The target is a PilZ domain-containing protein.

Target sequence: MIVEHFSNGDLNLHVCNISAHGFMVDDAHSLSRGDRVIIRLPVVGRIEAYVIWTRDERAGFQFERIIRLDDFVAIIDTLQPNPRLRRNR

Starting nanobody binder, numbered sequentially rather than by an antibody scheme: EVQLVESGGGLVQPGGSLTLSCAASGSISNALLLAWYRQAPGKKRELVAGISRDGETIYMDSVKGRFTISRDNAKNSVYLQMNSLRAEDTAVYYCAAFFGINIEYLTPYGYWGQGTLVTVSS

This is the structural model for those sequences.
Amino acid sequence: MIVEHFSNGDLNLHVCNISAHGFMVDDAHSLSRGDRVIIRLPVVGRIEAYVIWTRDERAGFQFERIIRLDDFVAIIDTLQPNPRLRRNR
Amino acid sequence: EVQLVESGGGLVQPGGSLTLSCAASGSISNALLLAWYRQAPGKKRELVAGISRDGETIYMDSVKGRFTISRDNAKNSVYLQMNSLRAEDTAVYYCAAFFGINIEYLTPYGYWGQGTLVTVSS
């Protein structure tokens, strides 16, 4: 996933998990606490986040705002909304 | 690993009521979203109602005022009270629990039940 770092340009990071408050990556090689980024999410579009912790190759980010519940549900619906009924995957 | 089992579906006349239940085999208290979805034959699955870990609720427009989602963390259960049922509410209803989202792999981190059929017909 492409993440825009304000100083370092675009990074390709593996987003492991996302909540309404933030996200975590597991391939953060050159991020420091307090770094600000922009990511593009389905439904929400561009949203700013900042690094709140780093450990080994992982980093946790907090969004500048909590994602609204209706937008969070819409993100889920953009993904595989019914895995037990899907024909492919 | 969590398994979800829905119950309470059936045949009901228009204007009637049903309560759907969803029992989880493990804790759902940390789920970011607990939700009911429905899918009618030939249509895509759609959200009916959701409840966040913080207790905020969301409903699709056509069910607002008629349906109520609730949860009981102690019983690892989520419920959907359905009132004033209409023919267009006929669908298979699915319980879902989401613990996170991996957007790059298009894989929601969560679990789904097998579904329970609700038929609203005269």
């Amino acid at each position: 996933m492409i993440v825009e770092h304000f100083s370092n340009g675009d990074l390709n990071l593996h987003v492991c998990n996302i909540s309404a408050h933030g996200f975590m990556v597991d391939d953060a090689h050159s991020l420091s606490r307090g770094d600000r980024v922009i990511i593009r999410l389905p439904v929400v579009g561009r949203i700013e986040a900042y690094v709140i912790w780093t450990r080994d190759e992982r980093a946790g980010f907090q969004f500048e705002r909590i994602i609204r519940l209706d937008d969070f549900v819409a993100i889920i619906d953009t993904l595989q909304p019914n895995p037990r009924l899907r024909r492919n995957r | 690993e969590v398994q979800l089992v829905e119950s309470g579906g059936g045949l009901v006349q228009p204007g009637g009521s049903l309560t759907l239940s969803c029992a989880a085999s493990g804790s759902i208290s940390n789920a970011l979203l607990l939700a009911w979805y429905r899918q009618a034959p030939g249509k895509k699955r759609e959200l009916v109602a959701g409840i966040s870990r913080d207790g905020e609720t969301i409903y699709m427009d056509s069910v607002k005022g008629r349906f109520t989602i609730s949860r009981d963390n102690a019983k690892n259960s989520v419920y959907l009270q359905m009132n004033s049922l209409r023919a267009e509410d006929t669908a298979v209803y699915y319980c879902a629990a989401f613990f996170g989202i991996n957007i790059e792999y298009l894989t929601p981190y969560g679990y789904w039940g097998q579904g329970t059929l609700v038929t609203v017909s005269s």

Every structure and binding outcome here is computed, and none has been measured.

What does G100T/N102F/L106Y do to binding? In the binder's CDR3 loop, Gly100 grazes target Asn17 and Ile18, Asn102 grazes target Val15, Cys16 and Leu79, and Leu106 rests against that same leucine.

Prediction: It weakens binding, and the mutant has no reliable modelled position on the target. Three larger side chains may crowd the loop, though none can be blamed individually. The starting design remains the baseline for comparison.

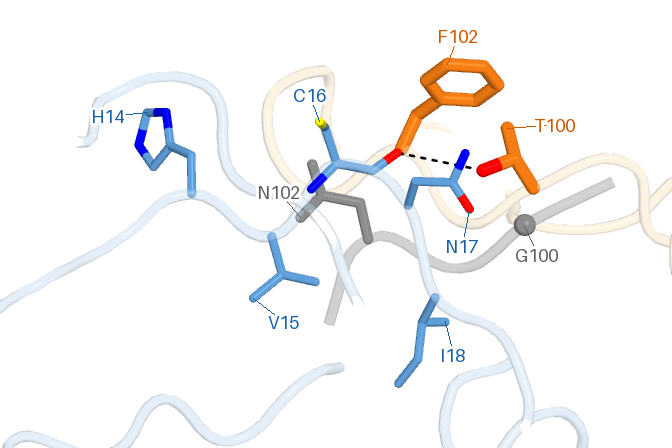
Binder mutations N102F and G100T near target Val15, Cys16, Asn17 and Ile18, with old side chains gray, new ones orange and target residues blue. Here and below, any dashes link polar atoms that lie close in one sampled model; the text counts only contacts that most of the models share.

Suppose F98R/E104M is introduced into CDR3, where Phe98 lies against target Ile76 and Glu104 against target His14. What happens to binding?

Prediction: It probably weakens, and the baseline stays. No dependable pose emerges. Arginine is plausibly a poor substitute for an aromatic ring beside a nonpolar helix residue, but E104M may also contribute.

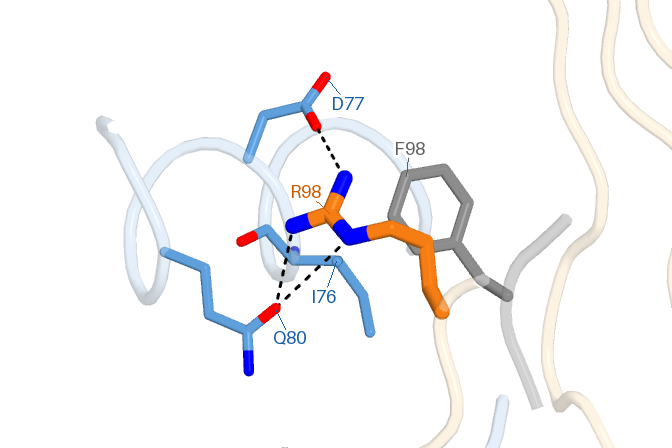
Binder mutation F98R beside target Ile76, Asp77 and Gln80.

Does binding go down with E104R alone, which reverses the charge of the binder residue touching target His14?

Prediction: Yes, computed binding drops, and the mutation is set aside. The mutant cannot be placed with confidence, so its contacts offer no explanation. Arginine may fit poorly in this arrangement of CDR3.

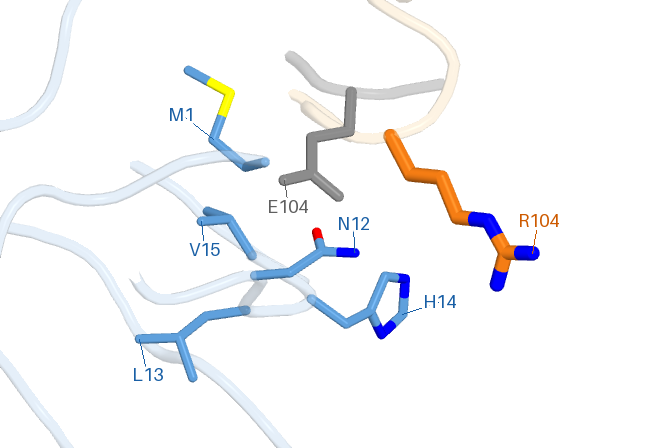
Binder mutation E104R near target Asn12, Leu13, His14 and Val15.

Does L32D/I103M/G110D push affinity up or down? Leu32 in the binder's CDR1 contacts target Ser19 and Phe72. In CDR3, Ile103 contacts target Ile18, Leu41 and Pro42, while Gly110 has no steady partner.

Prediction: Up, in the model, and this mutant becomes the baseline. The pose shifts. Binder Asp32 keeps the leucine's partners and adds target Ala20, hydrogen bonding to its backbone. Binder Met103 lies along target Val15 to Ile18 and forms a backbone-to-backbone hydrogen bond with Cys16, while binder Asp110 just reaches target Arg86.

In CDR2, Arg53 and Asp54 now engage target His21, and Glu56 bonds to the backbone of target Leu69. Binder Ile101 gives up its bond to target Asn17 and its packing with Ile76. The new hydrogen bonds may outweigh those losses, but the credit belongs to the three mutations together.

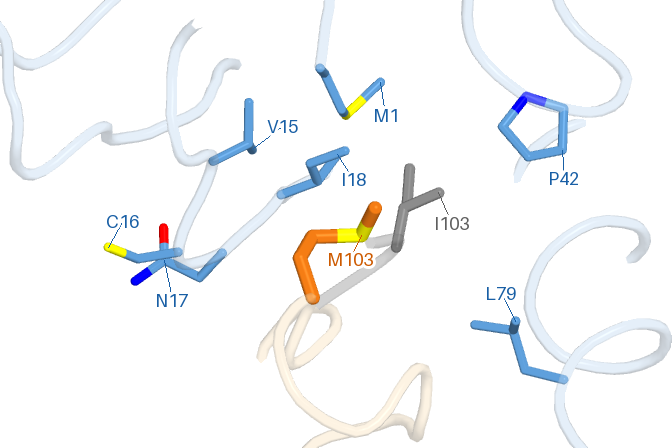
Binder mutation I103M with target Val15 to Ile18, Pro42 and Leu79.

Does S52I/F98W sacrifice binding strength? Ser52 in CDR2 sits against target Leu69, and binder Phe98 against target Ile76.

Prediction: Yes, a great deal of predicted strength is lost, and the baseline holds. No convincing complex forms. Both replacements are bulkier, which suggests limited room against the target helix at one or both sites.

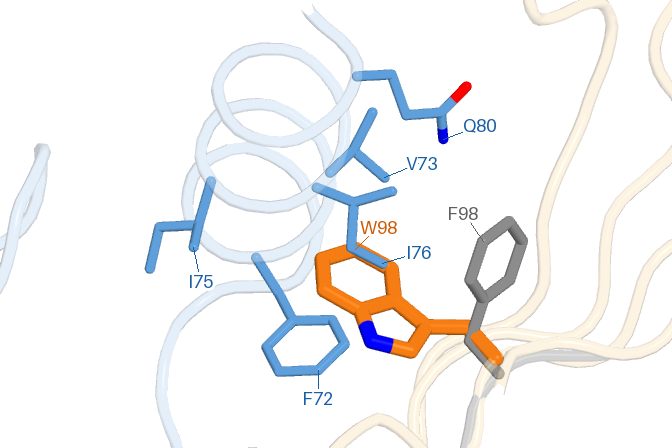
Binder mutation F98W, overlaid on the baseline pose, with target Phe72, Val73 and Ile76.

What does I101Y/N102I/E104Y do to binding? Binder Ile101 pairs its backbone with target Ile18 and nestles among target Phe72, Ile75 and Leu79. Binder Asn102 and Glu104 only brush target Cys16.

Prediction: It weakens modelled binding sharply and is not kept. The pose is uncertain. Tyrosine may be too large and polar for the hydrophobic patch that isoleucine occupies, although the other mutations could share responsibility.

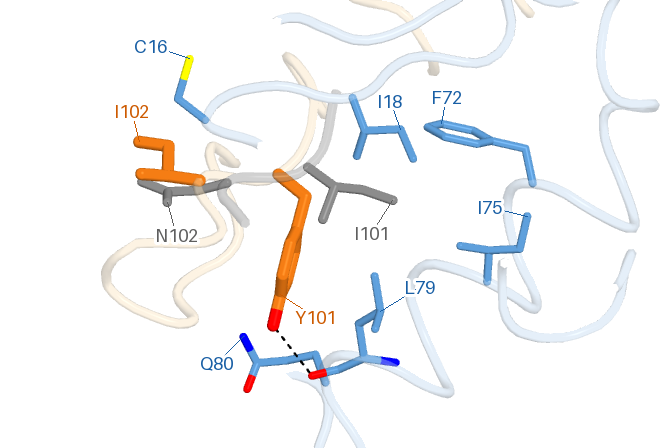
Binder mutations I101Y and N102I among target Cys16, Ile18, Phe72, Ile75 and Leu79.

Suppose the binder receives E56T/L106F. Its Glu56 lies against target Leu69 and bonds to that residue's backbone, while its Leu106 now only skims target Leu79. What happens to binding?

Prediction: It probably becomes much weaker, so the baseline is unchanged. There is no trustworthy pose to inspect. Threonine may be too short to preserve the hydrogen bond, and a rigid ring at 106 may disturb CDR3.

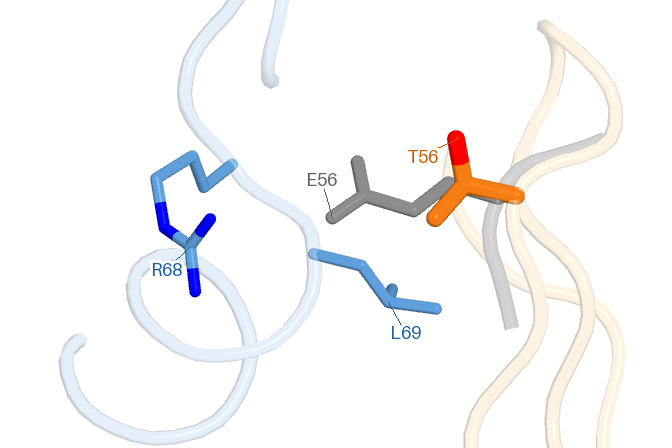
Binder mutation E56T beside target Arg68 and Leu69.

Does binding fall after E56Y/F98S/T107Y? Binder Glu56 holds target Leu69, binder Phe98 covers target Ile76, and Thr107 in CDR3 makes no lasting contact.

Prediction: Yes, computed binding falls steeply, and the mutant is dropped. Its placement is unresolved. Removing both a hydrogen-bonding carboxylate and a hydrophobic ring could loosen two loops at once.

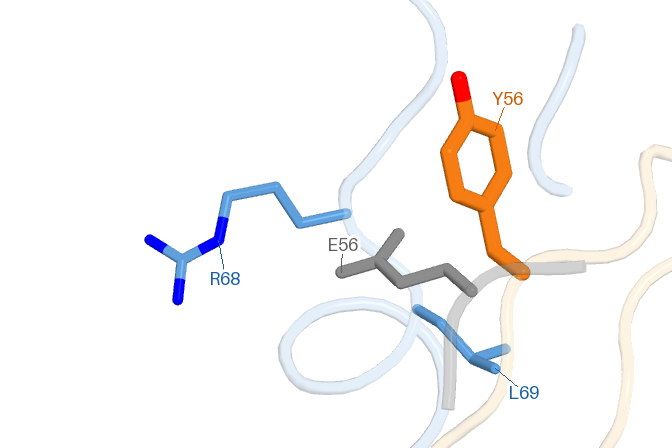
Binder mutation E56Y beside target Arg68 and Leu69.

Which way does T57R/L106M move affinity? Thr57 in CDR2 lightly touches target Leu69, as binder Leu106 does target Leu79.

Prediction: Neither way, it seems, and the baseline stays. Binder Arg57 remains marginal, while Met106 settles more fully against target Leu79. Binder Met103 gains target Met1 but loses packing with Cys16 and Asn17, so the changes may cancel out.

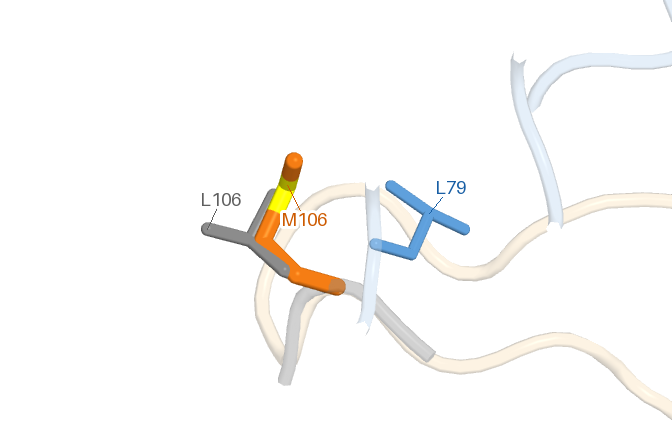
Binder mutation L106M next to target Leu79.

Does D54I/T57A/I101R cost binding strength? Binder Asp54 hydrogen bonds to target His21, and binder Thr57 grazes target Leu69. Binder Ile101 meets the backbone of target Ile18 and the patch formed by Phe72, Ile75 and Leu79.

Prediction: Yes, the expected cost is large, and none of the mutations is kept. No reliable pose is found. Isoleucine at 54 cannot make a side-chain hydrogen bond, and arginine at 101 would bring charge into nonpolar surroundings. Either could account for the loss.

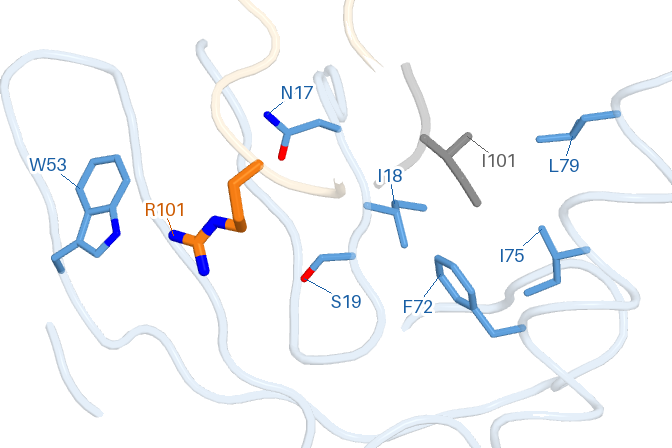
Binder mutation I101R, overlaid on the baseline pose, with target Ile18, Phe72, Ile75 and Leu79.

What does G100W/D110Q do to binding? Binder Gly100 sits just within reach of target Ile18, Ser19 and Phe72, and binder Asp110 brushes target Arg86.

Prediction: It greatly weakens computed binding, leaving the baseline in place. The complex is poorly defined. Glycine needs little space and allows unusual backbone angles, so tryptophan may distort the loop, though its effect is not separated from that of D110Q.

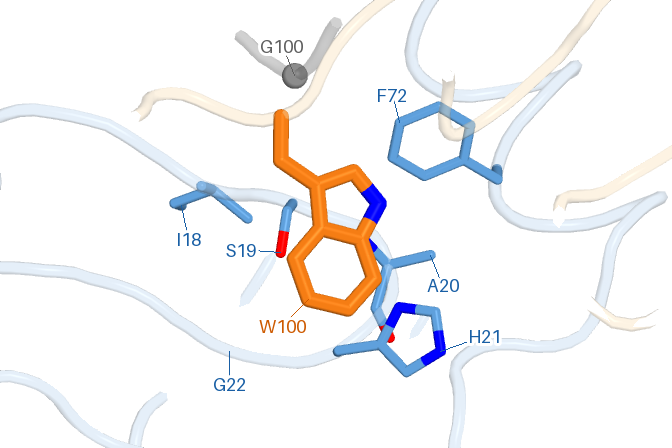
Binder mutation G100W, overlaid on the baseline pose, with target Ile18, Ser19, Ala20 and Phe72.

Suppose E104R/T107R is made in CDR3, where Glu104 grazes target Cys16 and Thr107 has no steady partner. What happens to binding?

Prediction: It likely improves, and both arginines join the baseline. Binder Arg104 still only grazes target Cys16, and binder Arg107 skims target Leu79 and Gln80, so direct contacts explain little. Attraction to nearby target Asp26 may help. Since E104R alone hurts predicted binding in the starting design, the difference may lie in the shifted pose or in T107R.

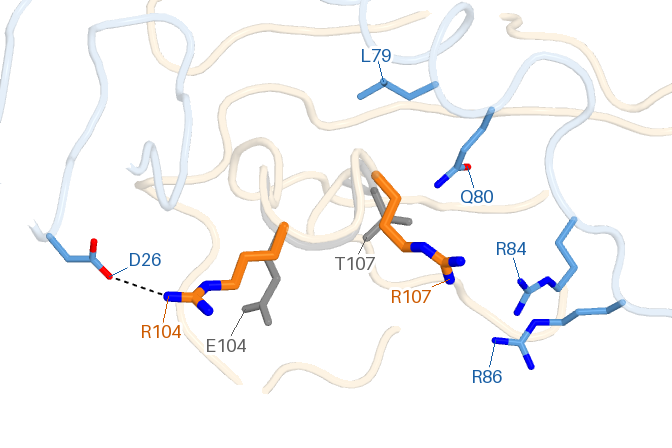
Binder mutations T107R and E104R with target Asp26, Leu79 and Gln80.

Does Y105R push affinity up or down? Tyr105 in CDR3 makes no consistent contact with the target.

Prediction: Modelled affinity goes up, and Y105R is carried forward. The arginine has no steady partner either, so its contacts do not explain the gain. An effect on loop shape or overall charge is possible.

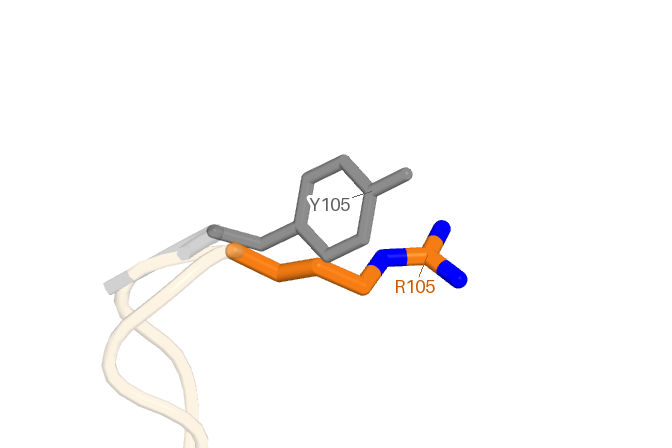
Binder mutation Y105R, with no target residue close enough to be drawn.

Does D32E/I51L/D110L sacrifice binding strength? Binder Asp32 touches target Ser19, Ala20 and Phe72 and bonds to the Ala20 backbone. Ile51 in CDR2 grazes target Leu69, and binder Asp110 now hydrogen bonds to target Gln80.

Prediction: Yes, predicted strength drops heavily, and the baseline stands. Binder Glu32 loses target Ala20, binder Leu51 has no steady contact, and binder Leu110 touches target Gln80 without bonding. The pose shifts, pulling binder Arg53 off target His21 and binder Glu56 off target Leu69.

New contacts from binder Tyr37, Phe98 and Ile101 to target Asp77, Phe72 and Asn17, respectively, apparently fail to compensate. Aspartate's shorter reach at 32 may matter, but that mutation is not tested alone.

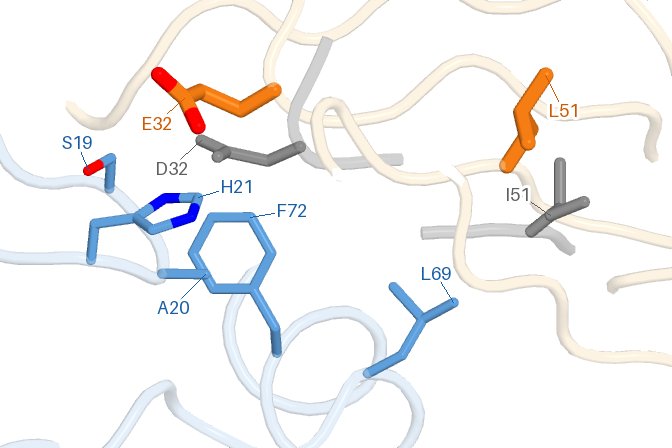
Binder mutations D32E and I51L with target Ser19, Ala20, Leu69 and Phe72.

What does D54E/M103I/R104D do to binding? Binder Asp54 bonds to target His21, and binder Met103 runs along target Val15 to Ile18. In the current baseline, binder Arg104 leans on target His14 and forms a salt bridge with target Asp26.

Prediction: It makes modelled binding far weaker and is discarded. Binder Glu54 retains the bond to target His21. Binder Ile103 keeps the backbone pairing with target Cys16 while trading Asn17 for Met1, and binder Ile101 regains target Ile76. Binder Asp104 touches and bonds to target His14, but the salt bridge is gone. With so much else preserved, negative charge near target Asp26 is a plausible cause.

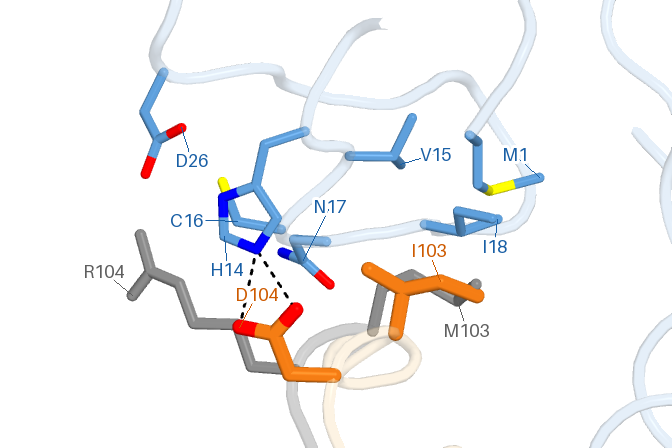
Binder mutations M103I and R104D with target His14 to Ile18 and Asp26.

Suppose R53S/E56V/P108M is introduced. Binder Arg53 rests on target His21, binder Glu56 bonds to target Leu69, and Pro108 in CDR3 meets target Gln80. What happens to binding?

Prediction: It probably weakens severely, and the baseline is retained. No credible pose appears. Shorter side chains may release the hold of CDR2, while losing proline may leave CDR3 more flexible.

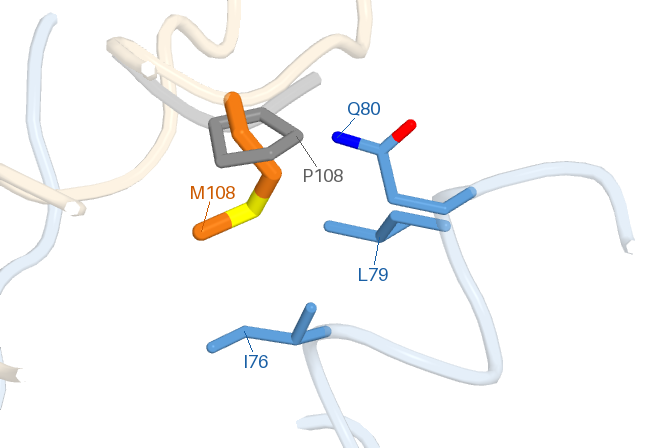
Binder mutation P108M near target Ile76, Leu79 and Gln80.

Does binding go down after M103K? Binder Met103 covers target Val15 to Ile18 and pairs with the Cys16 backbone.

Prediction: Yes, computed binding goes down a long way, so methionine stays. The mutant has no well-defined pose. Lysine is similarly long and flexible, which points to its charge being unwelcome on this largely nonpolar stretch.

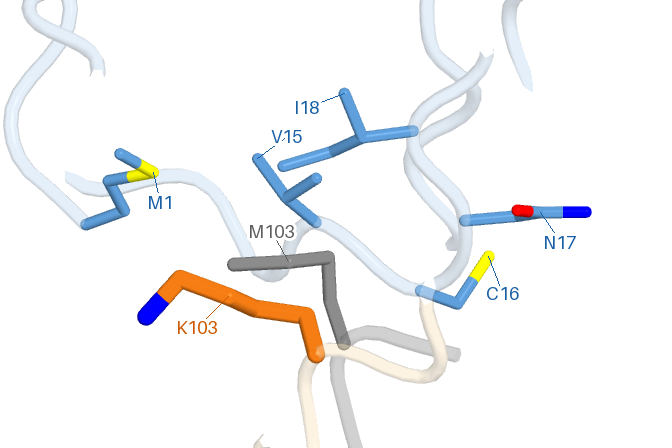
Binder mutation M103K with target Met1 and Val15 to Ile18.

Does L106V move affinity up or down? Binder Leu106 makes only glancing contact with target Leu79.

Prediction: Down, in the model, and leucine is kept. Valine makes the same faint contact, leaving the loss unexplained. Its shorter side chain, branched close to the backbone, might suit the loop less well than leucine or methionine.

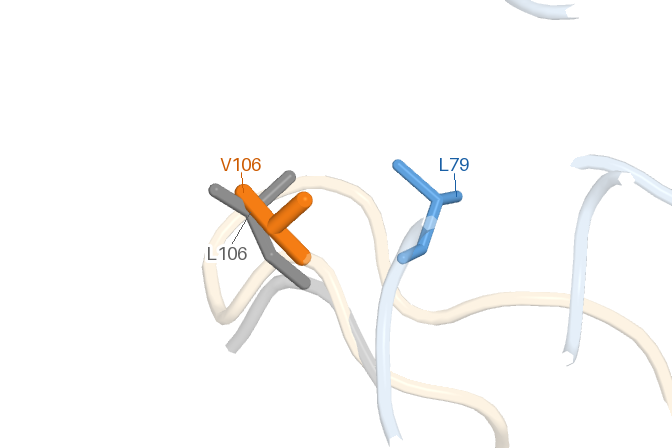
Binder mutation L106V next to target Leu79.

Does N102D give up binding strength? Binder Asn102 only brushes target Cys16.

Prediction: No, expected strength is about the same, and the baseline is unchanged. Aspartate keeps the light contact, suggesting that this site tolerates a negative charge on a side chain of similar shape.

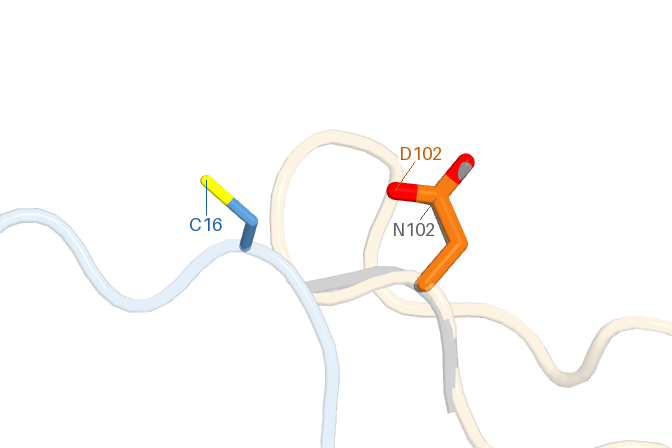
Binder mutation N102D next to target Cys16.

The best design overall carries L32D/I103M/E104R/Y105R/T107R/G110D. It is predicted to bind far better than the starting nanobody, with moderate confidence in the modelled interface.

Final sequence: EVQLVESGGGLVQPGGSLTLSCAASGSISNADLLAWYRQAPGKKRELVAGISRDGETIYMDSVKGRFTISRDNAKNSVYLQMNSLRAEDTAVYYCAAFFGINMRRLRPYDYWGQGTLVTVSS

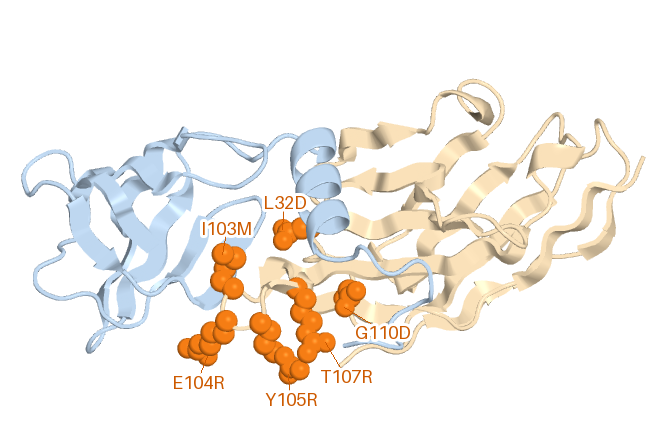
The whole final complex, with the target pale blue, the binder pale orange and side chains that differ from the start shown as orange spheres.

Against this target, the predictions favor a hydrophobic CDR3 center. Binder Phe98 covers target Ile76, while binder Ile101 meets target Phe72, Ile75 and Leu79 and pairs with the Ile18 backbone. Binder Met103 extends that pairing to target Cys16, and the case against lysine there rests on a single mutation. Binder Leu33, Ser52 and Ile58 add packing along target Leu69, Asp70 and Val73.

Around that center, the models favor polar side chains of suitable reach: binder Asp32, Asp54, Glu56 and Asp110 for target Ala20, His21, Leu69 and Gln80, respectively, with binder Arg53 also against the histidine. They also favor arginines at binder positions 104, 105 and 107, although Arg104 reaches target Asp26 only in the later baseline and Arg105 helps without steady contact.

The predictions argue against positive charge in the hydrophobic center, bulkier residues at binder positions 52, 98, 100 and 101, replacing Glu56, valine at 106, and an acid at 104 once the salt bridge has formed. Most of these cautions come from combined mutations, so they are less certain for any one position.